Side-chain changes in a minibinder against StrG

The target is the streptomycin biosynthesis enzyme StrG from Pseudoalteromonas: MKENNQANAVFKIVEYDTQEYDFATIIADKIFNTQDLALFHRAYLLKTPDHNPDELISYKQNITERKYLADQAKPSGLLDLYYRFVEFVIAPLFHNNINFPAEPVFRVQMAGSSSVSAWHRDTEVTGQHNDVTVWVPFVDTQLQNTIWCETQYGRGDYQPISVKYGQALLFDSGYLSHGSVTNTSETTRMSMDFRIVPRKQGVEQPDLGILQARPENYRMRLKLPSSN

The starting design is a helical minibinder of 83 residues: MDELKEYIKERLKILKFFLKWLIKDKPDDREKAKDLLEVYEEFYDDFDEDEETYEIFLDFLSYFSFHLMIGRLDDFDYEDENQ

Modelled complex:
């Protein structure tokens, strides 16, 4: 049985205009000098002839590219675009009443690379309770190159969420368990994510319902995954 | 101000020993633990100064939290591994 309303209650997908917010173009042209971010792993391997083709691209190799992307975000204009995106796309969803970080977290997960991300709720890591995560892929994502979440709080039945370039995923990352799997697809994922804090100003919104829709027994959600 | 960072640093110290224990005693987790330890040793000195490094180490704690959730820490003797 498909539970569309319950899935929508724990996350929301928002559309935006990629001509106005051309994240992928800036990253491809000004940061990595590559044609297609989804095929970035091919350009990477051409530059890395010592890589053993029998081994996955390592976590450290992804981290190195992630740090380069983050280092180039300001000089390339990508960070300015992030500020415009938050101001004109995200903040209006919360009546312009949010706190948000000065920099998003960028991620690179090349096709054929290992992942060390485990299933988690962000509160287990940071102790923060009121964050909503905005996750923005710069390529189409599905199956193995996307984020996976449980379908409802505490179910442990992780499913991939398909998010296209031009869409942003909003979800309660503090309490909805999520993670990634090894990217066995033929497409690289590049993405950003950031945590917003809706401010309490006496305004009720559907997205605040996501934060407040947590079940009373969320501590009883422990369902051990059989494997990553 | 730095209370969250100090909390995270204390957990990272435990994680370092936990990763070494996984490498030593847990074949199924050995390669992931080696990958994490390699990144830990290369970048840990930047933790206080570089925000991207801080975020990378938050990702590390999700790995630690997962092993806690599945009961893996029941066999980990932190007192023996703690200098």
């Amino acid at each position: 049985m498909k539970e569309n309303n319950q899935a929508n209650a724990v996350f929301k997908i928002v559309e935006y205009d990629t001509q106005e917010y051309d994240f992928a173009t800036i990253i491809a042209d000004k940061i990595f000098n590559t044609q297609d971010l989804a095929l970035f792993h091919r350009a990477y391997l051409l530059k890395t002839p010592d890589h053993n083709p029998d081994e996955l691209i390592s976590y450290k190799q992804n981290i190195t590219e992630r740090k380069y992307l983050a280092d180039q975000a300001k000089p390339s204009g990508l960070l300015d675009l992030y500020y415009r995106f938050v101001e004109f796309v995200i903040a209006p969803l919360f009546h312009n009443n949010i706190n948000f970080p000065a920099e998003p977290v960028f991620r690179v997960q090349m096709a054929g690379s290992s992942s060390v991300s485990a299933w988690h709720r962000d509160t287990e890591v940071t102790g923060q309770h009121n964050d909503v995560t905005v996750w923005v892929p710069f390529v189409d994502t599905q199956l193995q190159n996307t984020i996976w979440c449980e379908t409802q709080y505490g179910r442990g039945d992780y499913q991939p969420i398909s998010v296209k370039y031009g869409q942003a995923l909003l979800f309660d990352s503090g309490y909805l368990s999520h993670g990634s799997v090894t990217n066995t697809s033929e497409t690289t994922r590049m993405s950003m994510d950031f945590r917003i804090v809706p401010r309490k100003q006496g305004v009720e919104q559907p997205d605040l319902g996501i934060l407040q829709a947590r079940p009373e027994n969320y501590r009883m959600r422990l369902k051990l995954p059989s494997s990553n | 101000m730095d209370e969250l960072k100090e909390y995270i640093k204390e957990r990272l110290k435990i994680l370092k020993f936990f990763l070494k224990w996984l490498i030593k005693d847990k074949p199924d987790d050995r390669e992931k633990a080696k990958d994490l330890l390699e990144v830990y040793e290369e970048f840990y000195d930047d933790f206080d100064e570089d925000e991207e490094t801080y975020e990378i180490f938050l990702d590390f704690l999700s790995y630690f939290s997962f092993h806690l959730m599945i009961g893996r820490l029941d066999d980990f003797d932190y007192e023996d591994e703690n200098q």

The site on the target includes a helix bearing Tyr59, Lys60, Ile63, Arg66 and Lys67, nearby strands bearing Val105, Arg107 and Arg195, the stretch from Ser114 to Val125, and a loop from Leu222 to Ser226. The binder meets it mainly with its second and third helices. All structures and binding effects described here come from computation, not experiment. Each mutant is compared with the parent, the best design up to that point.

The first mutant combines Arg11→Gly, Leu36→Tyr and Glu42→Lys, and its predicted affinity is far lower. In the parent, Arg11 hydrogen-bonds to the backbone of target Glu124, Leu36 rests against target Tyr59 and Val116, and Glu42 forms a salt bridge with target Lys60. The mutant has no reliable pose. Losing the arginine, crowding the leucine's space or reversing the charge could each be responsible.

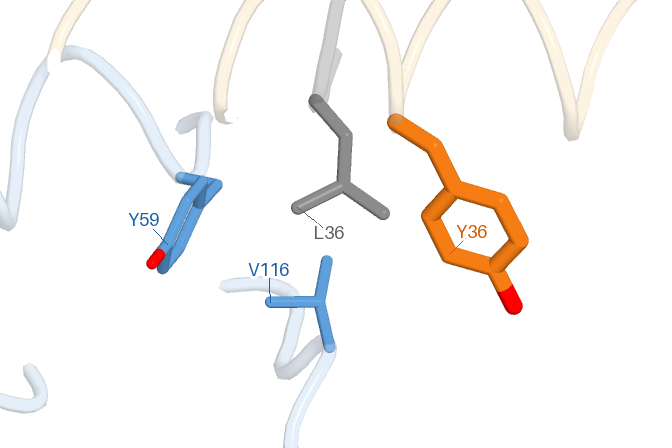
Leu36→Tyr near target Tyr59 and Val116, overlaid on the parent's pose, with the old side chain gray, the new one orange and target residues blue. In every panel, a dashed line is a polar contact in that particular model; only those that persist from model to model count as bonds in the text.

Glu38→Arg is predicted to impair binding severely. Binder Glu38, on the second helix, lies against target Lys60 and pairs with its charge. Arginine would put two positive groups together, which probably explains why no dependable pose emerges.

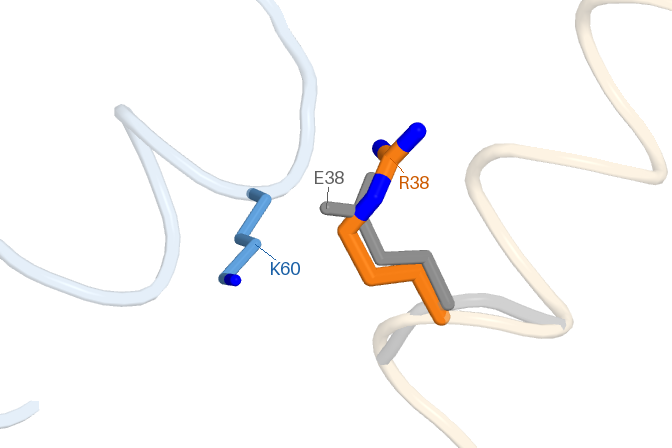
Glu38→Arg near target Lys60, overlaid on the parent's pose.

With Ile56→Ala and Leu61→Val, predicted affinity is much lower. Both positions lie on the binder's third helix, where Ile56 contacts target Ile63 and Lys67, and Leu61 contacts target Val125. The mutant cannot be placed with confidence. Smaller side chains may leave gaps in the hydrophobic packing, though the two effects cannot be separated.

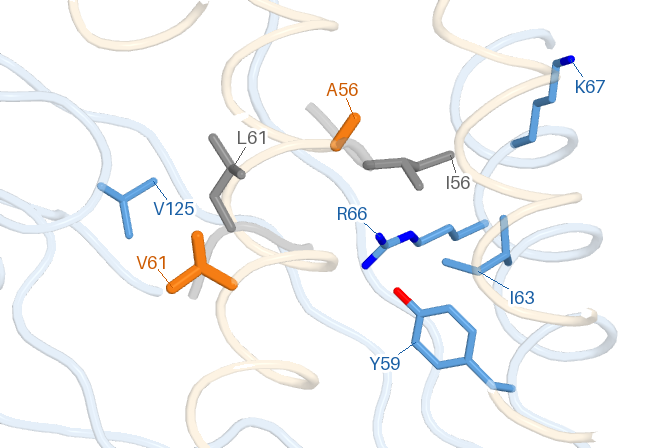
Ile56→Ala and Leu61→Val with target Tyr59, Ile63, Arg66, Lys67 and Val125.

Leu36→His together with Ile56→Tyr is predicted to impair binding greatly, and the pose is again uncertain. Rigid, more polar rings replace the aliphatic groups that met target Tyr59 and Val116, and Ile63 and Lys67, respectively. Either ring might fit poorly there.

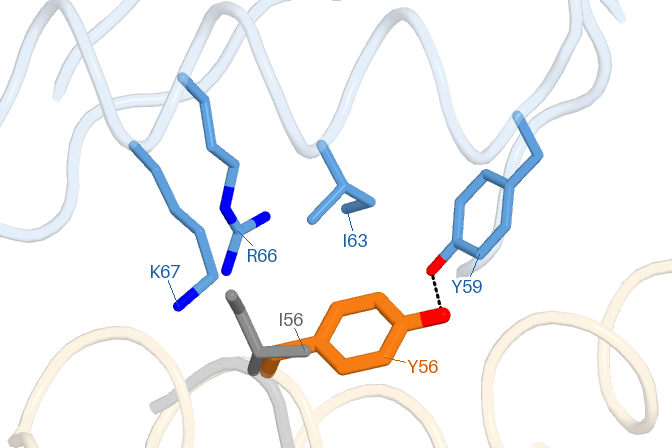
Ile56→Tyr with target Tyr59, Ile63, Arg66 and Lys67.

Lys32→Gln is predicted to improve binding. On the binder's second helix, lysine only grazes target Ser115, and glutamine grazes both Ser115 and Val116. Elsewhere, binder Ile56 gains contact with target Arg66, and binder Tyr63 with target Val116. A neutral side chain may let this region settle closer, although its own light contacts explain little. This mutant becomes the parent.

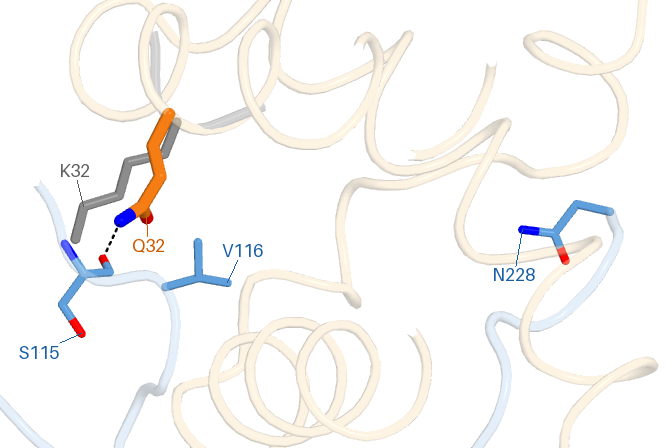
Lys32→Gln with target Ser115, Val116 and Asn228.

Predicted affinity is higher with Leu4→Glu and Ser65→Leu. On the first helix, Glu4 keeps leucine's contact with target Thr126 and adds a hydrogen bond to Gln128 and a salt bridge with Arg195. On the third, Leu65 trades serine's hydrogen bond to target Glu124 for packing against Glu124, Leu222 and Leu224. Binder Glu10 also gains hydrogen bonds to target Ser227 and Asn228. Charge pairing and hydrophobic burial may both contribute, and both changes are carried forward.

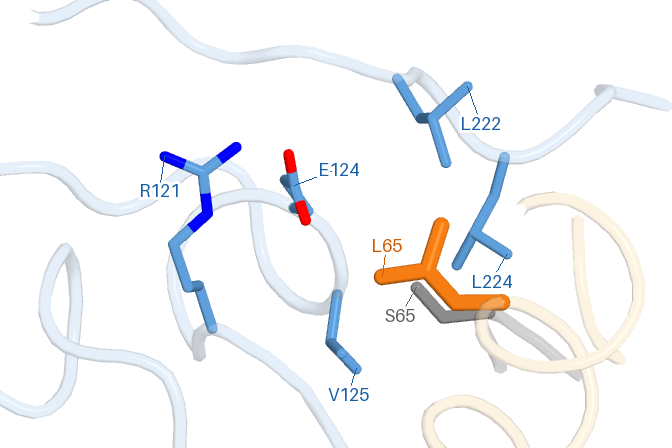
Ser65→Leu with target Arg121, Glu124, Val125, Leu222 and Leu224.

Ile14→Gln is predicted to impair binding. Isoleucine, on the binder's first helix, lies against target Pro225, Ser226 and Ser227, whereas glutamine only brushes Pro225 and Ser227. The hydrogen bonds from binder Glu10 disappear, as does the contact of binder Leu61 with target Leu224. A nonpolar side chain seems to hold this loop better.

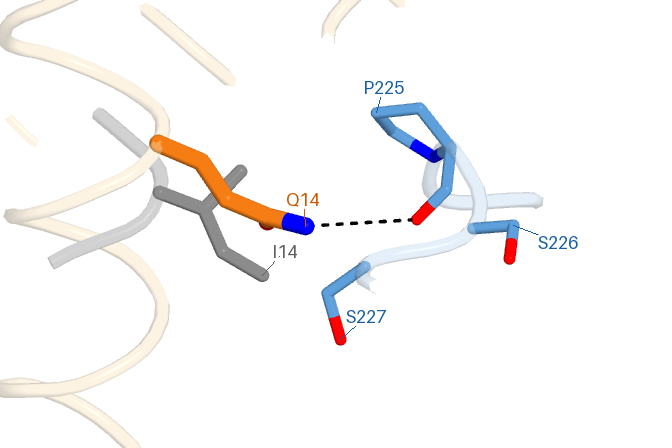
Ile14→Gln with target Pro225, Ser226 and Ser227.

The Glu38→Gln mutant has lower predicted affinity. Glutamine still lies against target Lys60 but cannot form the salt bridge. Taken with the larger penalty for arginine, this suggests that the negative charge itself matters.

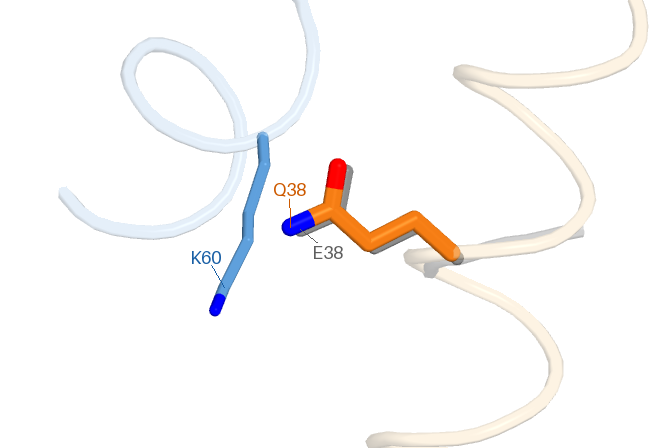
Glu38→Gln with target Lys60.

Combining Glu42→Gln with Ile56→Tyr is predicted to impair binding sharply, and no trustworthy pose results. One change removes the other salt bridge to target Lys60. The other puts a bulky ring where isoleucine fitted among target Ile63, Arg66 and Lys67. Both mutants containing Tyr56 fare badly, but neither tests it alone.

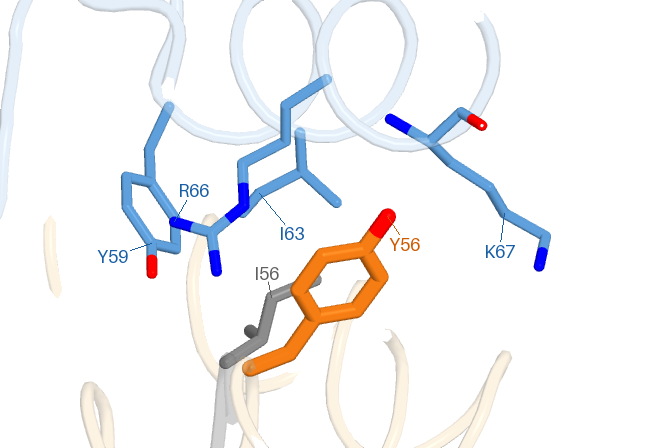
Ile56→Tyr with target Tyr59, Ile63, Arg66 and Lys67.

For Glu10→Gln, Glu38→Gln and Ser62→Asp, predicted affinity is far lower. In the parent, Glu10 hydrogen-bonds to target Ser227 and Asn228, Glu38 pairs with target Lys60, and Ser62 sits against target His120. The mutant's placement is unresolved. Gln38 alone costs less, so the other changes probably add harm, perhaps by burying the charge of Asp62.

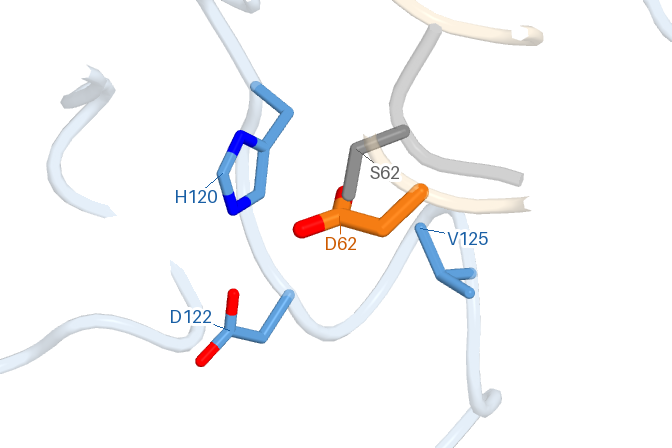
Ser62→Asp with target His120, Asp122 and Val125.

The set Glu31→Lys, Glu55→Gln and Phe66→Tyr is predicted to improve binding. Lys31 lightly touches target Ser114, where glutamate had no steady contact. Gln55 stays against target Val105 but gives up a salt bridge with Arg195, and Tyr66 lies on target Ala118 and Trp119 as phenylalanine did. Binder Glu10 loses its hydrogen bonds to the target, and binder Ile14 its contact with Ser227. These contacts do not account for the gain. All three changes pass into the new parent.

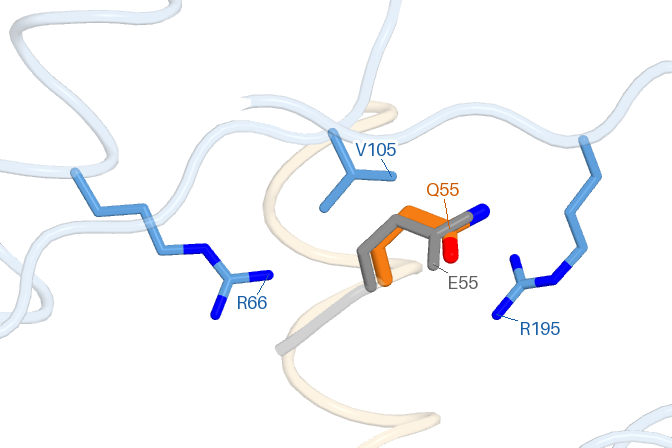
Glu55→Gln with target Arg66, Val105 and Arg195.

Predicted affinity is much lower with Glu52→Leu, Leu58→Ile and Leu68→Tyr, all on the third helix. Glu52 forms a salt bridge with target Arg66 and a hydrogen bond to the backbone of Phe106; leucine can make neither and simply rests against Arg66 and Lys67. Position 58 shifts from target Val125 to Thr126, while Tyr68 packs against target Leu222 and Pro225, where leucine had only faint contacts. The lost polar bonds are a plausible cause, though untested alone.

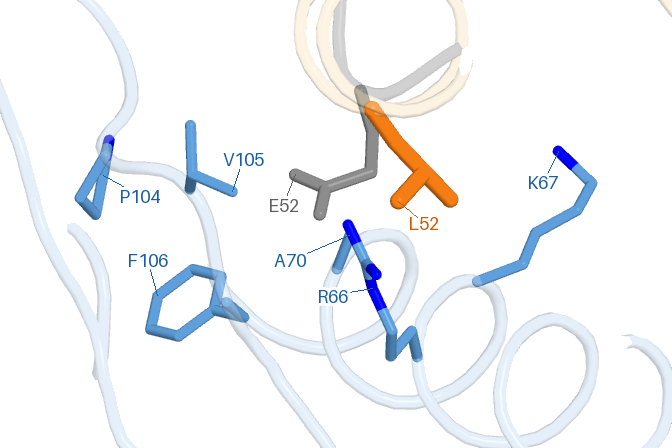
Glu52→Leu with target Arg66, Lys67, Ala70, Pro104, Val105 and Phe106.

Asp25→Asn is predicted to impair binding. Neither side chain at this first-helix position makes steady contact with the target. Binder Glu4, Glu10 and Ile14 actually gain interactions, so the contacts leave the result unexplained.

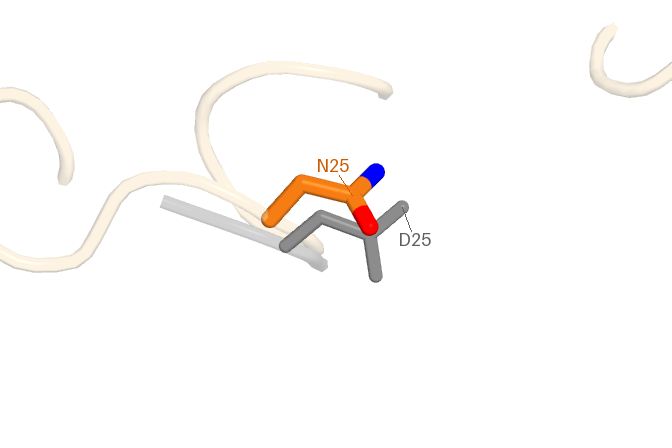
Asp25→Asn, with no target residue close enough to be drawn.

Together, Gln32→Phe, Tyr63→Leu and Leu65→Thr give far lower predicted affinity. Phe32 retains glutamine's contact with target Val116, but Leu63 scarcely reaches that residue, on which tyrosine rested. Thr65 touches target Glu124 and Leu222 but lacks leucine's contacts with Val125 and Leu224. The binder's second helix also loses contacts with target Tyr59, Lys60 and Ile63. Thinner packing from the two smaller side chains may loosen the wider interface.

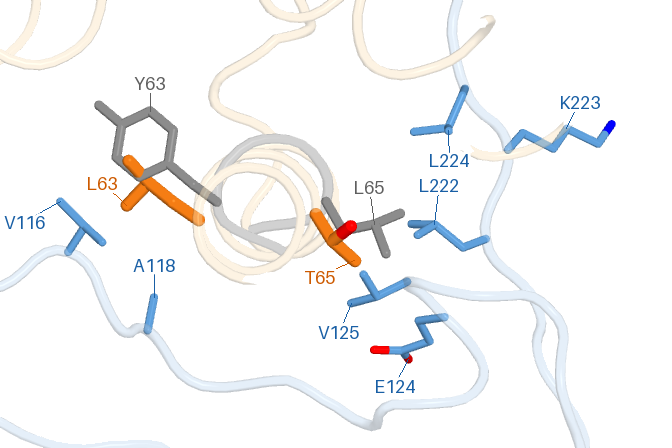
Leu65→Thr and Tyr63→Leu with target Val116, Ala118, Glu124, Val125, Leu222, Lys223 and Leu224.

Ser62→Ala with Met69→Lys is predicted to impair binding. Alanine preserves the contact with target His120, while Lys69 exchanges methionine's packing on target Leu222 for a salt bridge with Glu124. Binder Gln32, Glu42 and Phe43 also lose some packing. An exposed ion pair may be poor compensation for hydrophobic contact, though the missing serine hydroxyl could matter too.

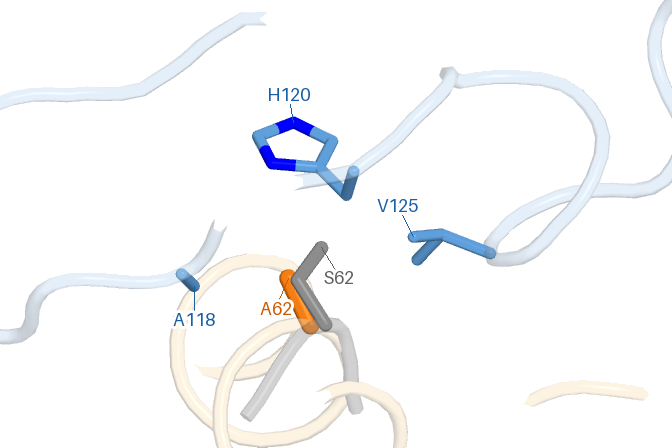
Ser62→Ala with target Ala118, His120 and Val125.

With Asp59→Gln, predicted affinity is far lower. This aspartate on the binder's third helix forms salt bridges with both Arg66 and Arg107 of the target, and glutamine hardly touches either. A negative charge between the two arginines appears to anchor the helix.

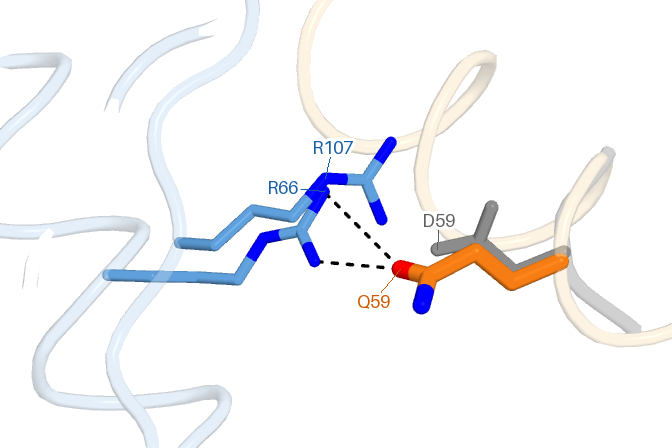
Asp59→Gln with target Arg66 and Arg107.

The best design carries Leu4→Glu, Glu31→Lys, Lys32→Gln, Glu55→Gln, Ser65→Leu and Phe66→Tyr. Its predicted affinity is far higher than that of the starting design, and its interface is modelled with confidence.

Its sequence is: MDEEKEYIKERLKILKFFLKWLIKDKPDDRKQAKDLLEVYEEFYDDFDEDEETYQIFLDFLSYFLYHLMIGRLDDFDYEDENQ

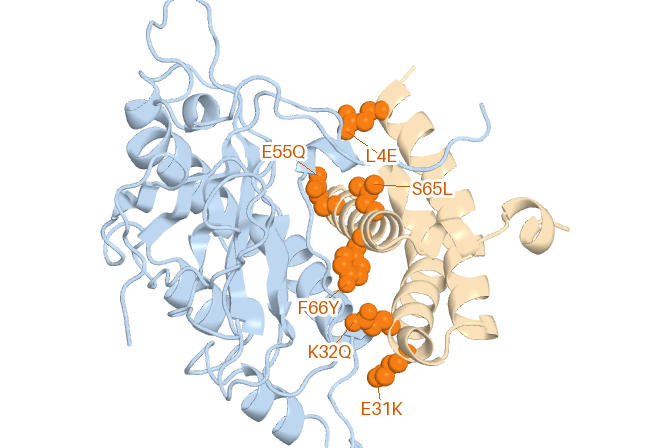
The final complex, with the target pale blue, the binder pale orange and side chains that differ from the start as orange spheres.

For this target, the predictions favor acidic side chains facing its basic residues. The clearest cases are binder Asp59, between target Arg66 and Arg107, and binder Glu38, beside target Lys60. Glu42 and Glu52 pair with Lys60 and Arg66 too, although they change only in combinations.

Around these charges, the predictions favor well-fitted hydrophobic packing: binder Leu36 on target Tyr59 and Val116, Ile56 on Ile63, Leu61 and Leu65 on Val125 and Leu224, and Met69 on Leu222. Aromatic rings at binder positions 63 and 66 cover target Val116 and Trp119. Neutral glutamine is preferred to lysine at position 32, and isoleucine to glutamine at position 14.

The changes to avoid are neutralizing Asp59 and neutralizing or reversing Glu38. On the weaker evidence of combined changes, the predictions also disfavor rings at binder positions 36 and 56, smaller side chains in the hydrophobic contacts, and new charges at 62 or 69.